Designing a minibinder against segregation and condensation protein B

The starting design is a 64-residue minibinder whose two helices and connecting loop lie against a largely helical surface of its target, segregation and condensation protein B from Staphylococcaceae.

The target sequence is: MEKMEIIEGLLYIAGDAGLSEEQLIMHVPITKAHLEKVVGEYSRPNLTIQRHGDRYFLQTTPEMEKYIQRILNDRPSQKLSQASLEVLSIIAYNQPVSRGDIEMMRGVASDGPVSTLLGKGLIAKKNMHDERAAHFVTTGHFLQLFGLESLEALPTQKDILEQEEMDLFFESIEEE

The starting binder is: MSEEEKLKELTEEANELLDENSGRNNKEKSKKLAKILYKMAEFPERRFRERIEEEGESEEEEER

Folding the sequences together gives this model.
Amino acid sequence: MEKMEIIEGLLYIAGDAGLSEEQLIMHVPITKAHLEKVVGEYSRPNLTIQRHGDRYFLQTTPEMEKYIQRILNDRPSQKLSQASLEVLSIIAYNQPVSRGDIEMMRGVASDGPVSTLLGKGLIAKKNMHDERAAHFVTTGHFLQLFGLESLEALPTQKDILEQEEMDLFFESIEEE
Amino acid sequence: MSEEEKLKELTEEANELLDENSGRNNKEKSKKLAKILYKMAEFPERRFRERIEEEGESEEEEER
Repeated sequence: MEKMEIIEGLLYIAGDAGLSEEQLIMHVPITKAHLEKVVGEYSRPNLTIQRHGDRYFLQTTPEMEKYIQRILNDRPSQKLSQASLEVLSIIAYNQPVSRGDIEMMRGVASDGPVSTLLGKGLIAKKNMHDERAAHFVTTGHFLQLFGLESLEALPTQKDILEQEEMDLFFESIEEE
Repeated sequence: MSEEEKLKELTEEANELLDENSGRNNKEKSKKLAKILYKMAEFPERRFRERIEEEGESEEEEER
């Protein structure tokens, strides 16, 4: 079986978790250089292999959007609560961060949101040298779900202010 | 609009943009999601700072 087919099948089974470069190197097996070539050559009208952080994911192509929306319109559902999104956002911008730090920022207990985010694979525990309490970081699945190539793609305050200036300009024209 | 109402609207918009079944790379939706992520982080951080400042000010006012 060709390496490309093996990688495709493994990423299919891995689902939202994806697989790290190291996992693919070890278990296919494949060299890093060959992996990069295979991923770069992977081309289908409906599926693509994308890297987010150090993990690889099998995803649908943009051309699938209209078909996916047809299914989602039959069964729309909310995926994350406000509390879970708040906690996720805090972790994304302040990682690595403890549950105690999250609760201090929010002013309320965060056990539920943390558990939900762990279960969805959007965050993970990270061992710290001090070993006092578990700290949380975002995962490759988080990057995939939010369409970020890396954590460096998270917007800064400056990016948001510039975008809001443009949005307000166009909105003021429409309000008149 | 109150911060609580803004957070509720951001949550609803985020969930409309999130699609666990698609794995999509729509750049326009990704930009909107990233903006929402920033704003969701900003509110608790700012509220925390304001609570600390208000507690200090309230303690000074209650010293009568």

All structures and binding changes here come from a computational model of the interface and are not measured.

In the binder's first helix, T11 rests on target Q82 and L85, and N15 hydrogen-bonds to the backbone of target L80. In the second, L37, Y38 and A41 gather around target Y93, while F48 and R51 reach target M104 and M105. Each round makes one or more swaps in the template, the best design so far.

In round 1, N15→Y with G23→L is likely a large setback for predicted binding. Y15 keeps the backbone bond to target L80, and L23 in the loop gains contact with target T60, I68 and L72. Binder L7 leaves target Q82, but the contacts do not explain so large a drop.

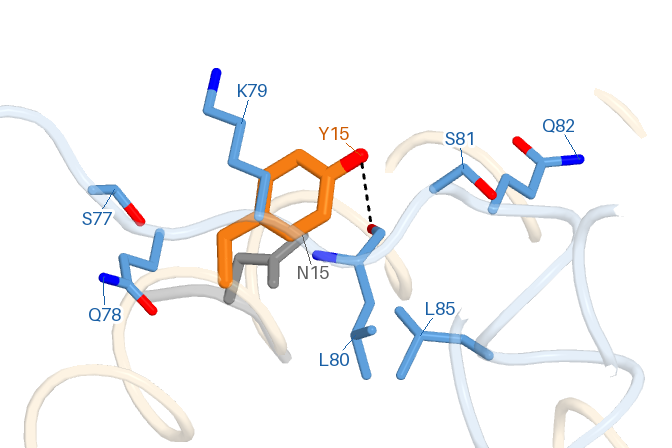
N15→Y near target K79 and L80, with the old side chain gray, the new one orange and target residues blue. Only one of the repeated predictions is pictured each time, with dashes for its possible hydrogen bonds; the text counts only contacts that most of the models share.

The round 2 variant, with L7→E, N15→K, F48→I and R51→K, is predicted to bind far less strongly. All four original residues touch the target, so changing them together may remove anchors from both helices. The variant cannot be placed reliably, leaving its contacts unknown.

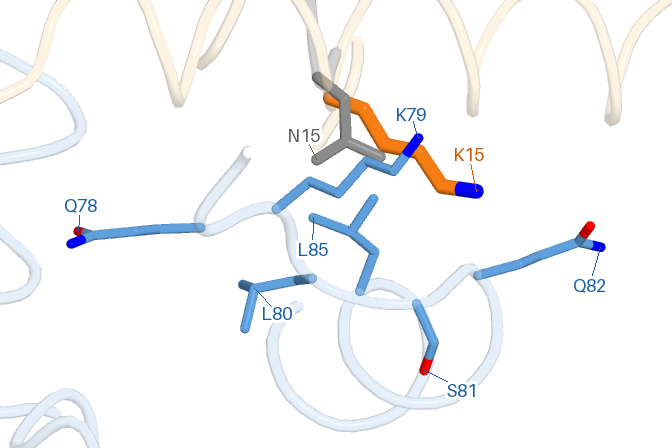
The N15→K site beside target K79, L80 and S81.

Carrying E62→P in round 3, the binder is predicted to roughly match the template. Neither side chain makes lasting target contact from this far end of the second helix, and the swap is set aside.

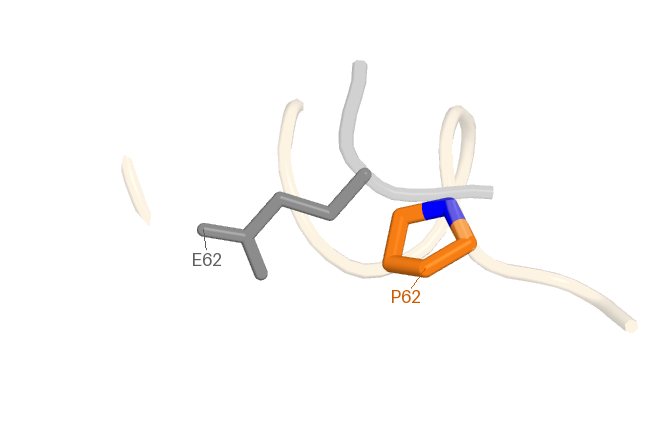
E62→P, with the old binder laid onto the new pose and no target residue nearby.

Predicted affinity following Y38→W and A41→D in round 4 turns out lower. W38 keeps most of the tyrosine's neighbors but loses target T156. D41 puts a carboxylate against target S89 and Y93, where burying charge may be costly, though either swap could be responsible.

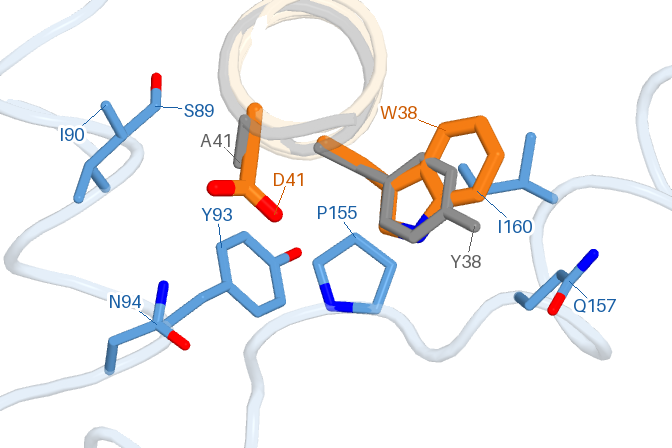
Y38→W and A41→D among target S89, Y93, P155 and I160.

When it comes to S30→N in round 5, modelled binding stays about where it was. Both small polar residues meet target G147 from the second helix, and the template keeps serine.

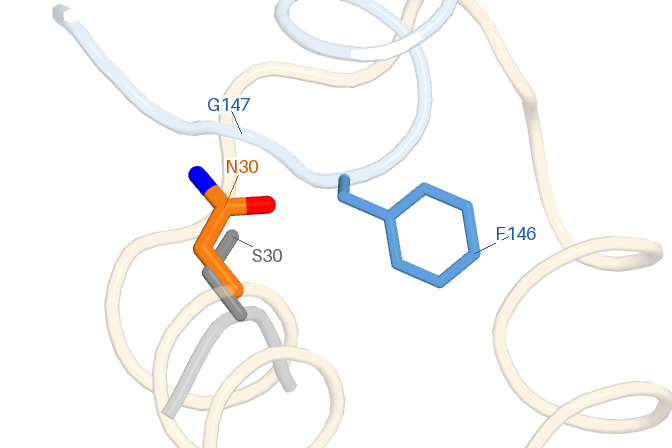
S30→N beside target F146 and G147.

In round 6, T11→I with Y38→V is likely a severe setback for modelled binding. The swaps remove a hydroxyl near target Q82 and a ring spanning target Y93, P155 and I160. Valine may be too short to cover that surface, but no dependable pose emerges to show it.

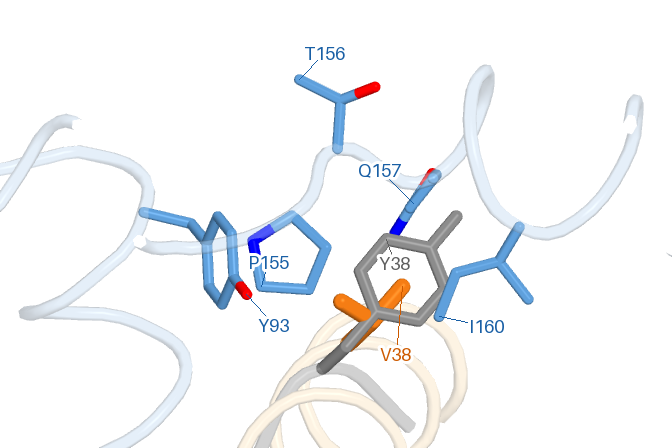
The Y38→V site with target Y93, P155 and I160.

The P44→V variant of round 7 is predicted to bind more strongly. Proline touches only target I90, whereas valine also reaches target E86 and M105. The gain plausibly reflects fuller packing and the return of a backbone amide hydrogen within the second helix. This variant becomes the template.

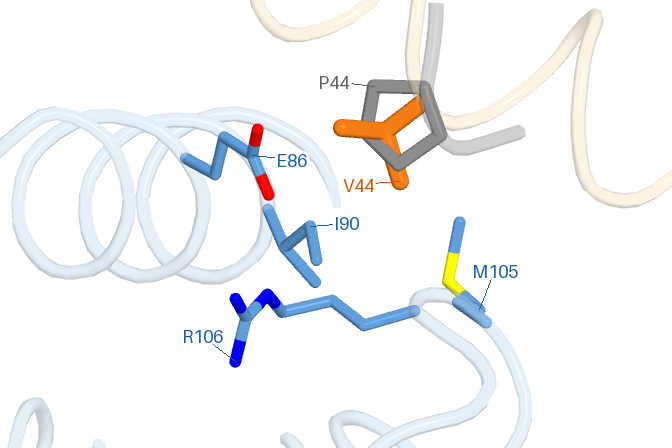
P44→V among target E86, I90 and M105.

With S30→Y and A34→Q in round 8, the binder is expected to perform much like the template. Y30 adds contact with target F146. Where A34 meets only target P155, glutamine also touches target L148 and hydrogen-bonds to the backbone of target F146 and G147. The extra contacts bring no clear benefit, and neither swap is retained.

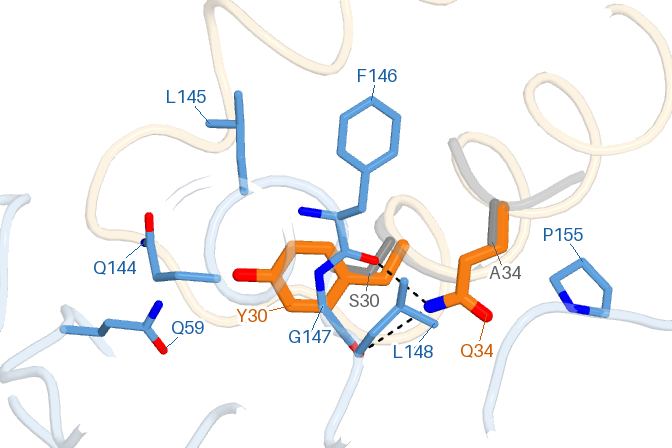
A34→Q and S30→Y near target F146, G147, L148 and P155.

Computed affinity after L7→M and K32→Q in round 9 comes out higher. In the first helix, leucine only grazes target Q82 and E86, while the longer, flexible methionine settles against the latter. Position 32 has no steady target contact before or after. Their contributions cannot be separated, and both enter the template.

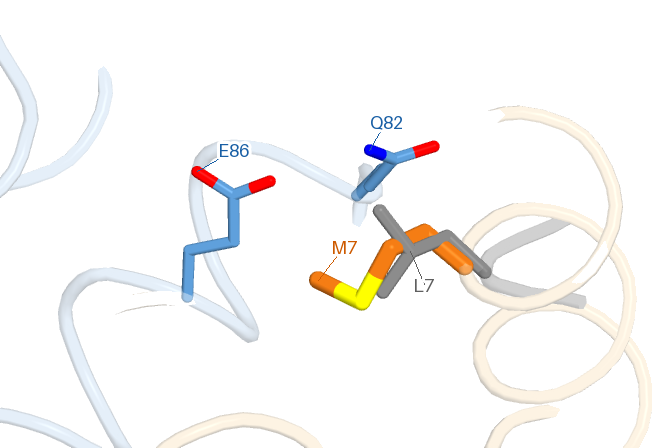
L7→M beside target Q82 and E86.

As for N15→Q, K35→E, Y38→N and F48→I in round 10, predicted binding gets much worse. Q15 keeps its backbone bond, but E35 loses lysine's hydrogen bond to target Q163, and I48 loses target M104. N38 hydrogen-bonds to target Y93 and P155 while giving up target T156 and Q157, perhaps a poor exchange for an aromatic ring.

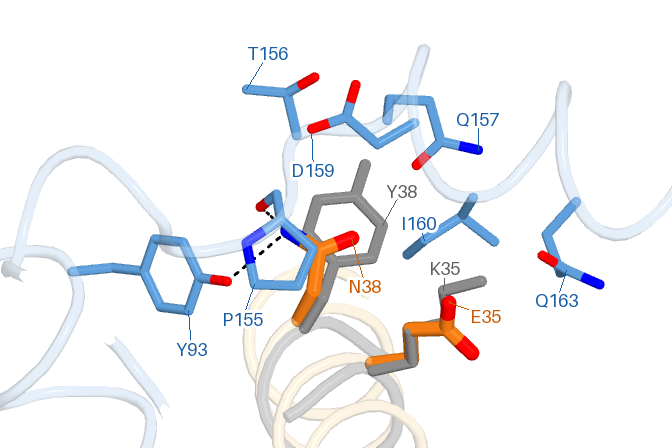
Y38→N and K35→E near target Y93, P155, I160 and Q163.

In round 11, F48→Y is predicted to be a wash. Either ring lies against target M104 and M105, so the hydroxyl appears to add little. Phenylalanine stays.

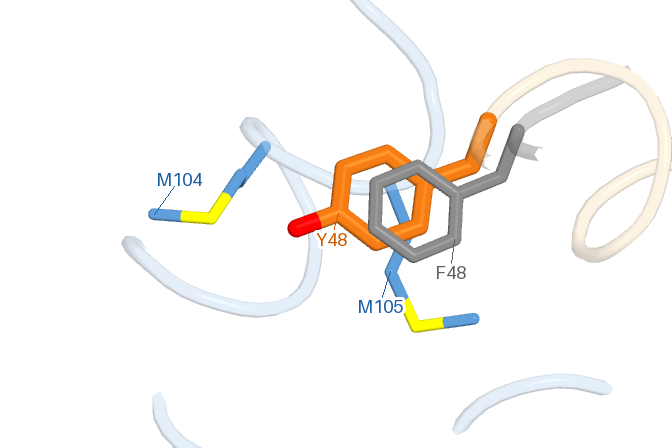
F48→Y beside target M104 and M105.

The S30→D and M40→Y variant of round 12 is expected to bind less strongly. D30 still meets target G147, and Y40 adds target E86 to methionine's contact with target L85. However, binder M7 and T11 lose their hold on those same two residues, respectively, suggesting that the ring crowds the first helix.

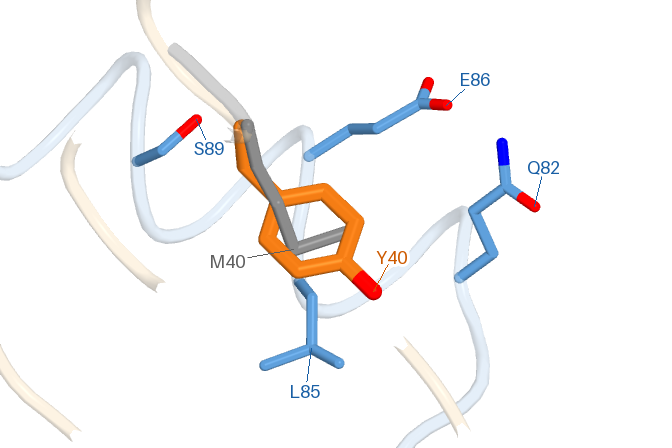
M40→Y near target L85 and E86.

Bearing T11→W, S30→T, K35→I and A41→V in round 13, the binder is predicted to fall far below the template. W11 trades target L85 for target S81 and a backbone bond to target L80, while I35 loses target P155 and Q163. T30 and V41 each widen their contacts. Added bulk at 11 or 41 may disturb the fit, but no swap is isolated.

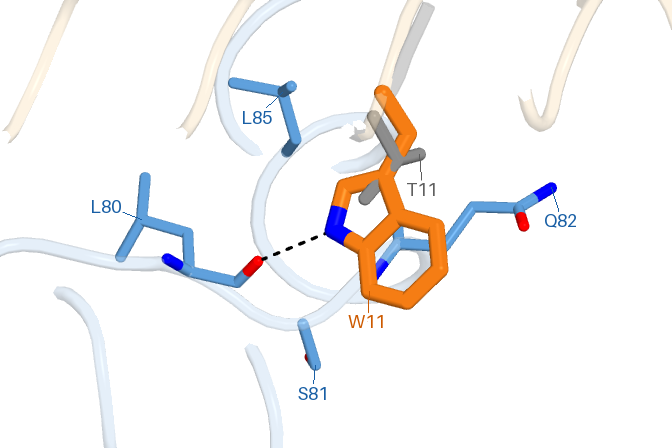
T11→W among target L80, S81, Q82 and L85.

Modelled affinity following A14→L in round 14 is lower. Alanine touches target L85 from the first helix, and leucine extends to target F146 as well. Meanwhile binder V44 loses target M105, so the larger side chain may alter how the helices sit.

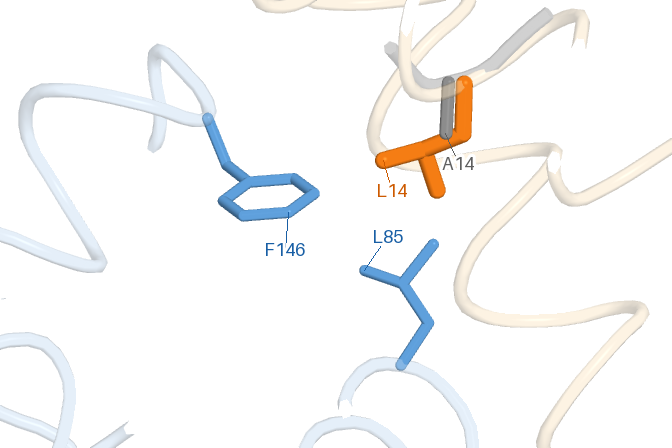
A14→L beside target L85 and F146.

With A34→Q, Y38→F, K39→R and E62→P in round 15, predicted binding gets better. Q34 again bonds to the backbone of target F146 and G147, and F38 preserves the tyrosine's contacts without its hydroxyl. R39 forms a salt bridge to target E164 that lysine lacks in the template, while P62 stays clear of the interface. The earlier neutral rounds involving Q34 and P62 hint at a role for F38 or R39, without proving it. All four swaps join the template.

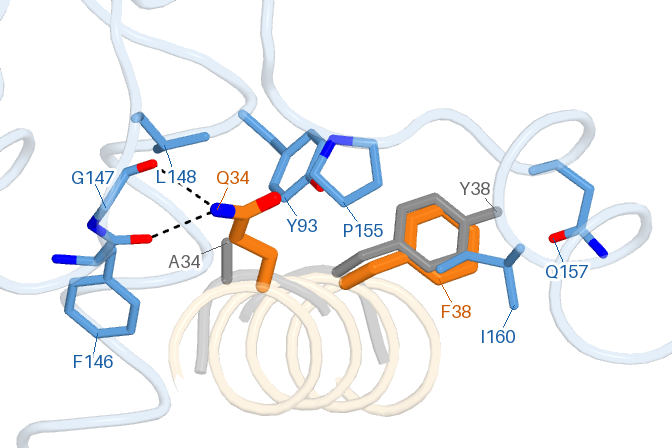
Y38→F and A34→Q among target Y93, F146, G147 and P155.

In round 16, the combination of N15→S, N26→K, L37→V and V44→M is predicted to be a setback. S15 preserves asparagine's contacts, and K26 in the loop gains a salt bridge to target E65. The shorter V37 loses target F142, however, and M44 loses target M105. Lost hydrophobic packing may outweigh the new charge pair.

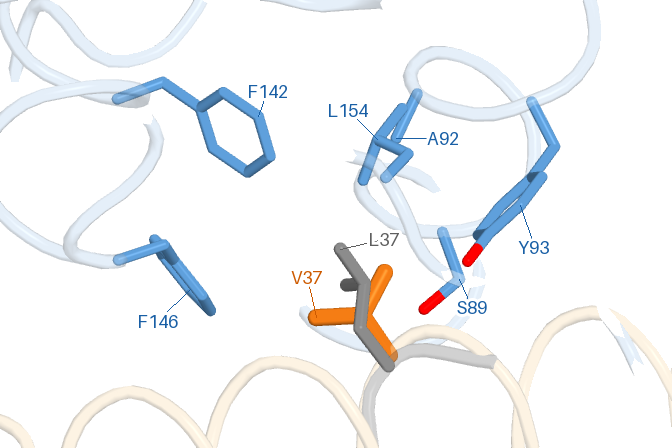
L37→V among target S89, Y93, F142 and F146.

The round 17 variant, with K8→L, G23→Y, K35→Q and R47→H, is predicted to bind about as strongly as the template. Position 8 still only brushes target Q82. Y23 keeps the backbone bonds to target T60 and adds packing against target I68 and L72, while Q35 and H47 forfeit salt bridges to target E164 and E86. These effects may cancel, and the template stands.

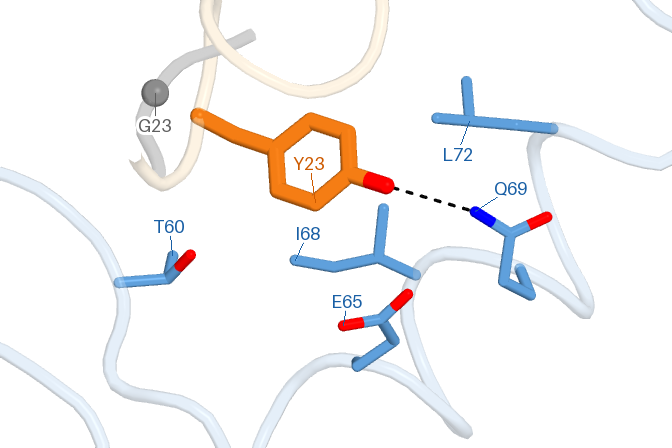
G23→Y near target T60, I68 and L72.

Carrying T11→E, N21→L, G23→D and R51→M in round 18, the binder is expected to trail the template by a wide margin. L21 gains target I68, but E11 brings charge beside hydrophobic target L85. D23 loses the bonds to target T60, and M51 cannot supply arginine's hydrogen bonds to the backbone of target M104 and M105. Any of these could contribute.

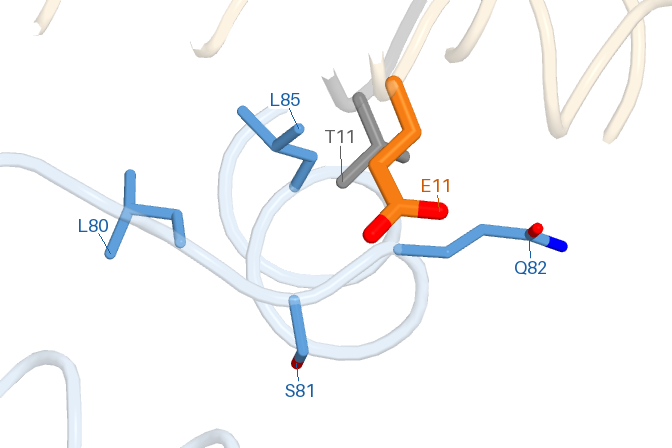
T11→E beside target S81, Q82 and L85.

Predicted affinity after T11→S, D19→L, Q34→F and M40→H in round 19 turns out far lower. S11 loses target L85, L19 exchanges a hydrogen bond to target S77 for contact with target L72, and H40 adds target E86. F34 reaches target F142 and L154 but drops glutamine's backbone bonds. Binder F38 also leaves target P155, possibly crowded by the new ring.

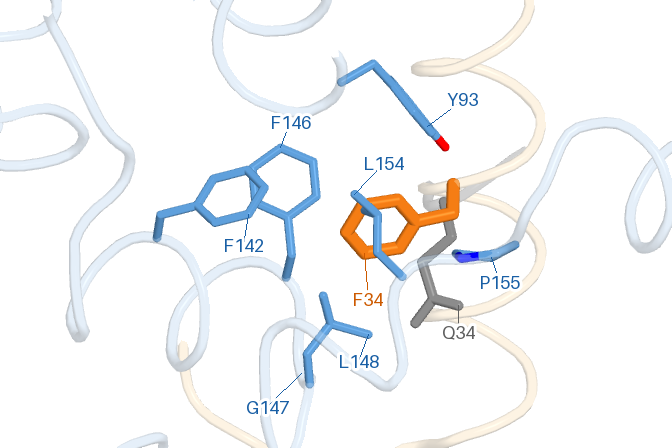
Q34→F among target F142, F146, L148, L154 and P155.

The best design is therefore the template from round 15, predicted to bind far better than the start. It carries L7→M, K32→Q, A34→Q, Y38→F, K39→R, P44→V and E62→P.

Its sequence is: MSEEEKMKELTEEANELLDENSGRNNKEKSKQLQKILFRMAEFVERRFRERIEEEGESEEEPER

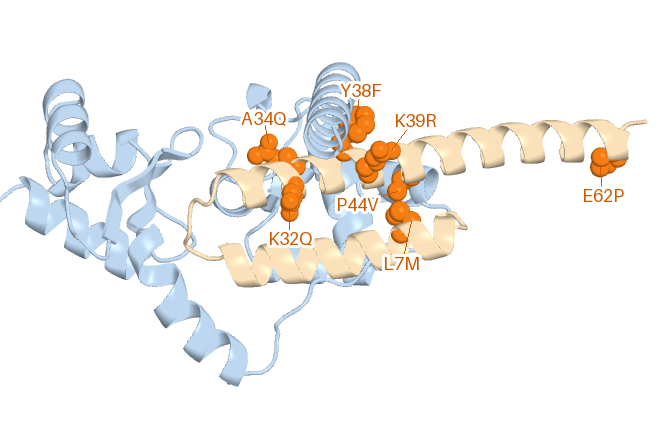
The final complex, with the target pale blue, the binder pale orange and side chains that differ from the start as orange spheres.

For this target, the predictions favor a closely fitted hydrophobic face on the second helix: leucine at 37 reaching target F142 and F146, phenylalanine or tyrosine at 38 between target Y93 and I160, methionine at 40, a small alanine at 41, and an aromatic ring at 48 against the target's methionines. Valine in place of proline at 44 is the only gain traced to a single swap. On the first helix, the predictions favor methionine at 7, threonine at 11, alanine at 14 and asparagine at 15.

Around this core, the favored design hydrogen-bonds to the target's backbone through N15, G23, Q34 and R51, and offers positive side chains at 35, 39 and 47 to target E164 and E86. Positions 30 and 62 appear more forgiving. The predictions discourage enlarging A14 and, less certainly because those swaps came in groups, replacing T11, N15 or R51, shortening L37, removing the rings at 38 and 48, or adding rings at 40 and bulk or charge at 41.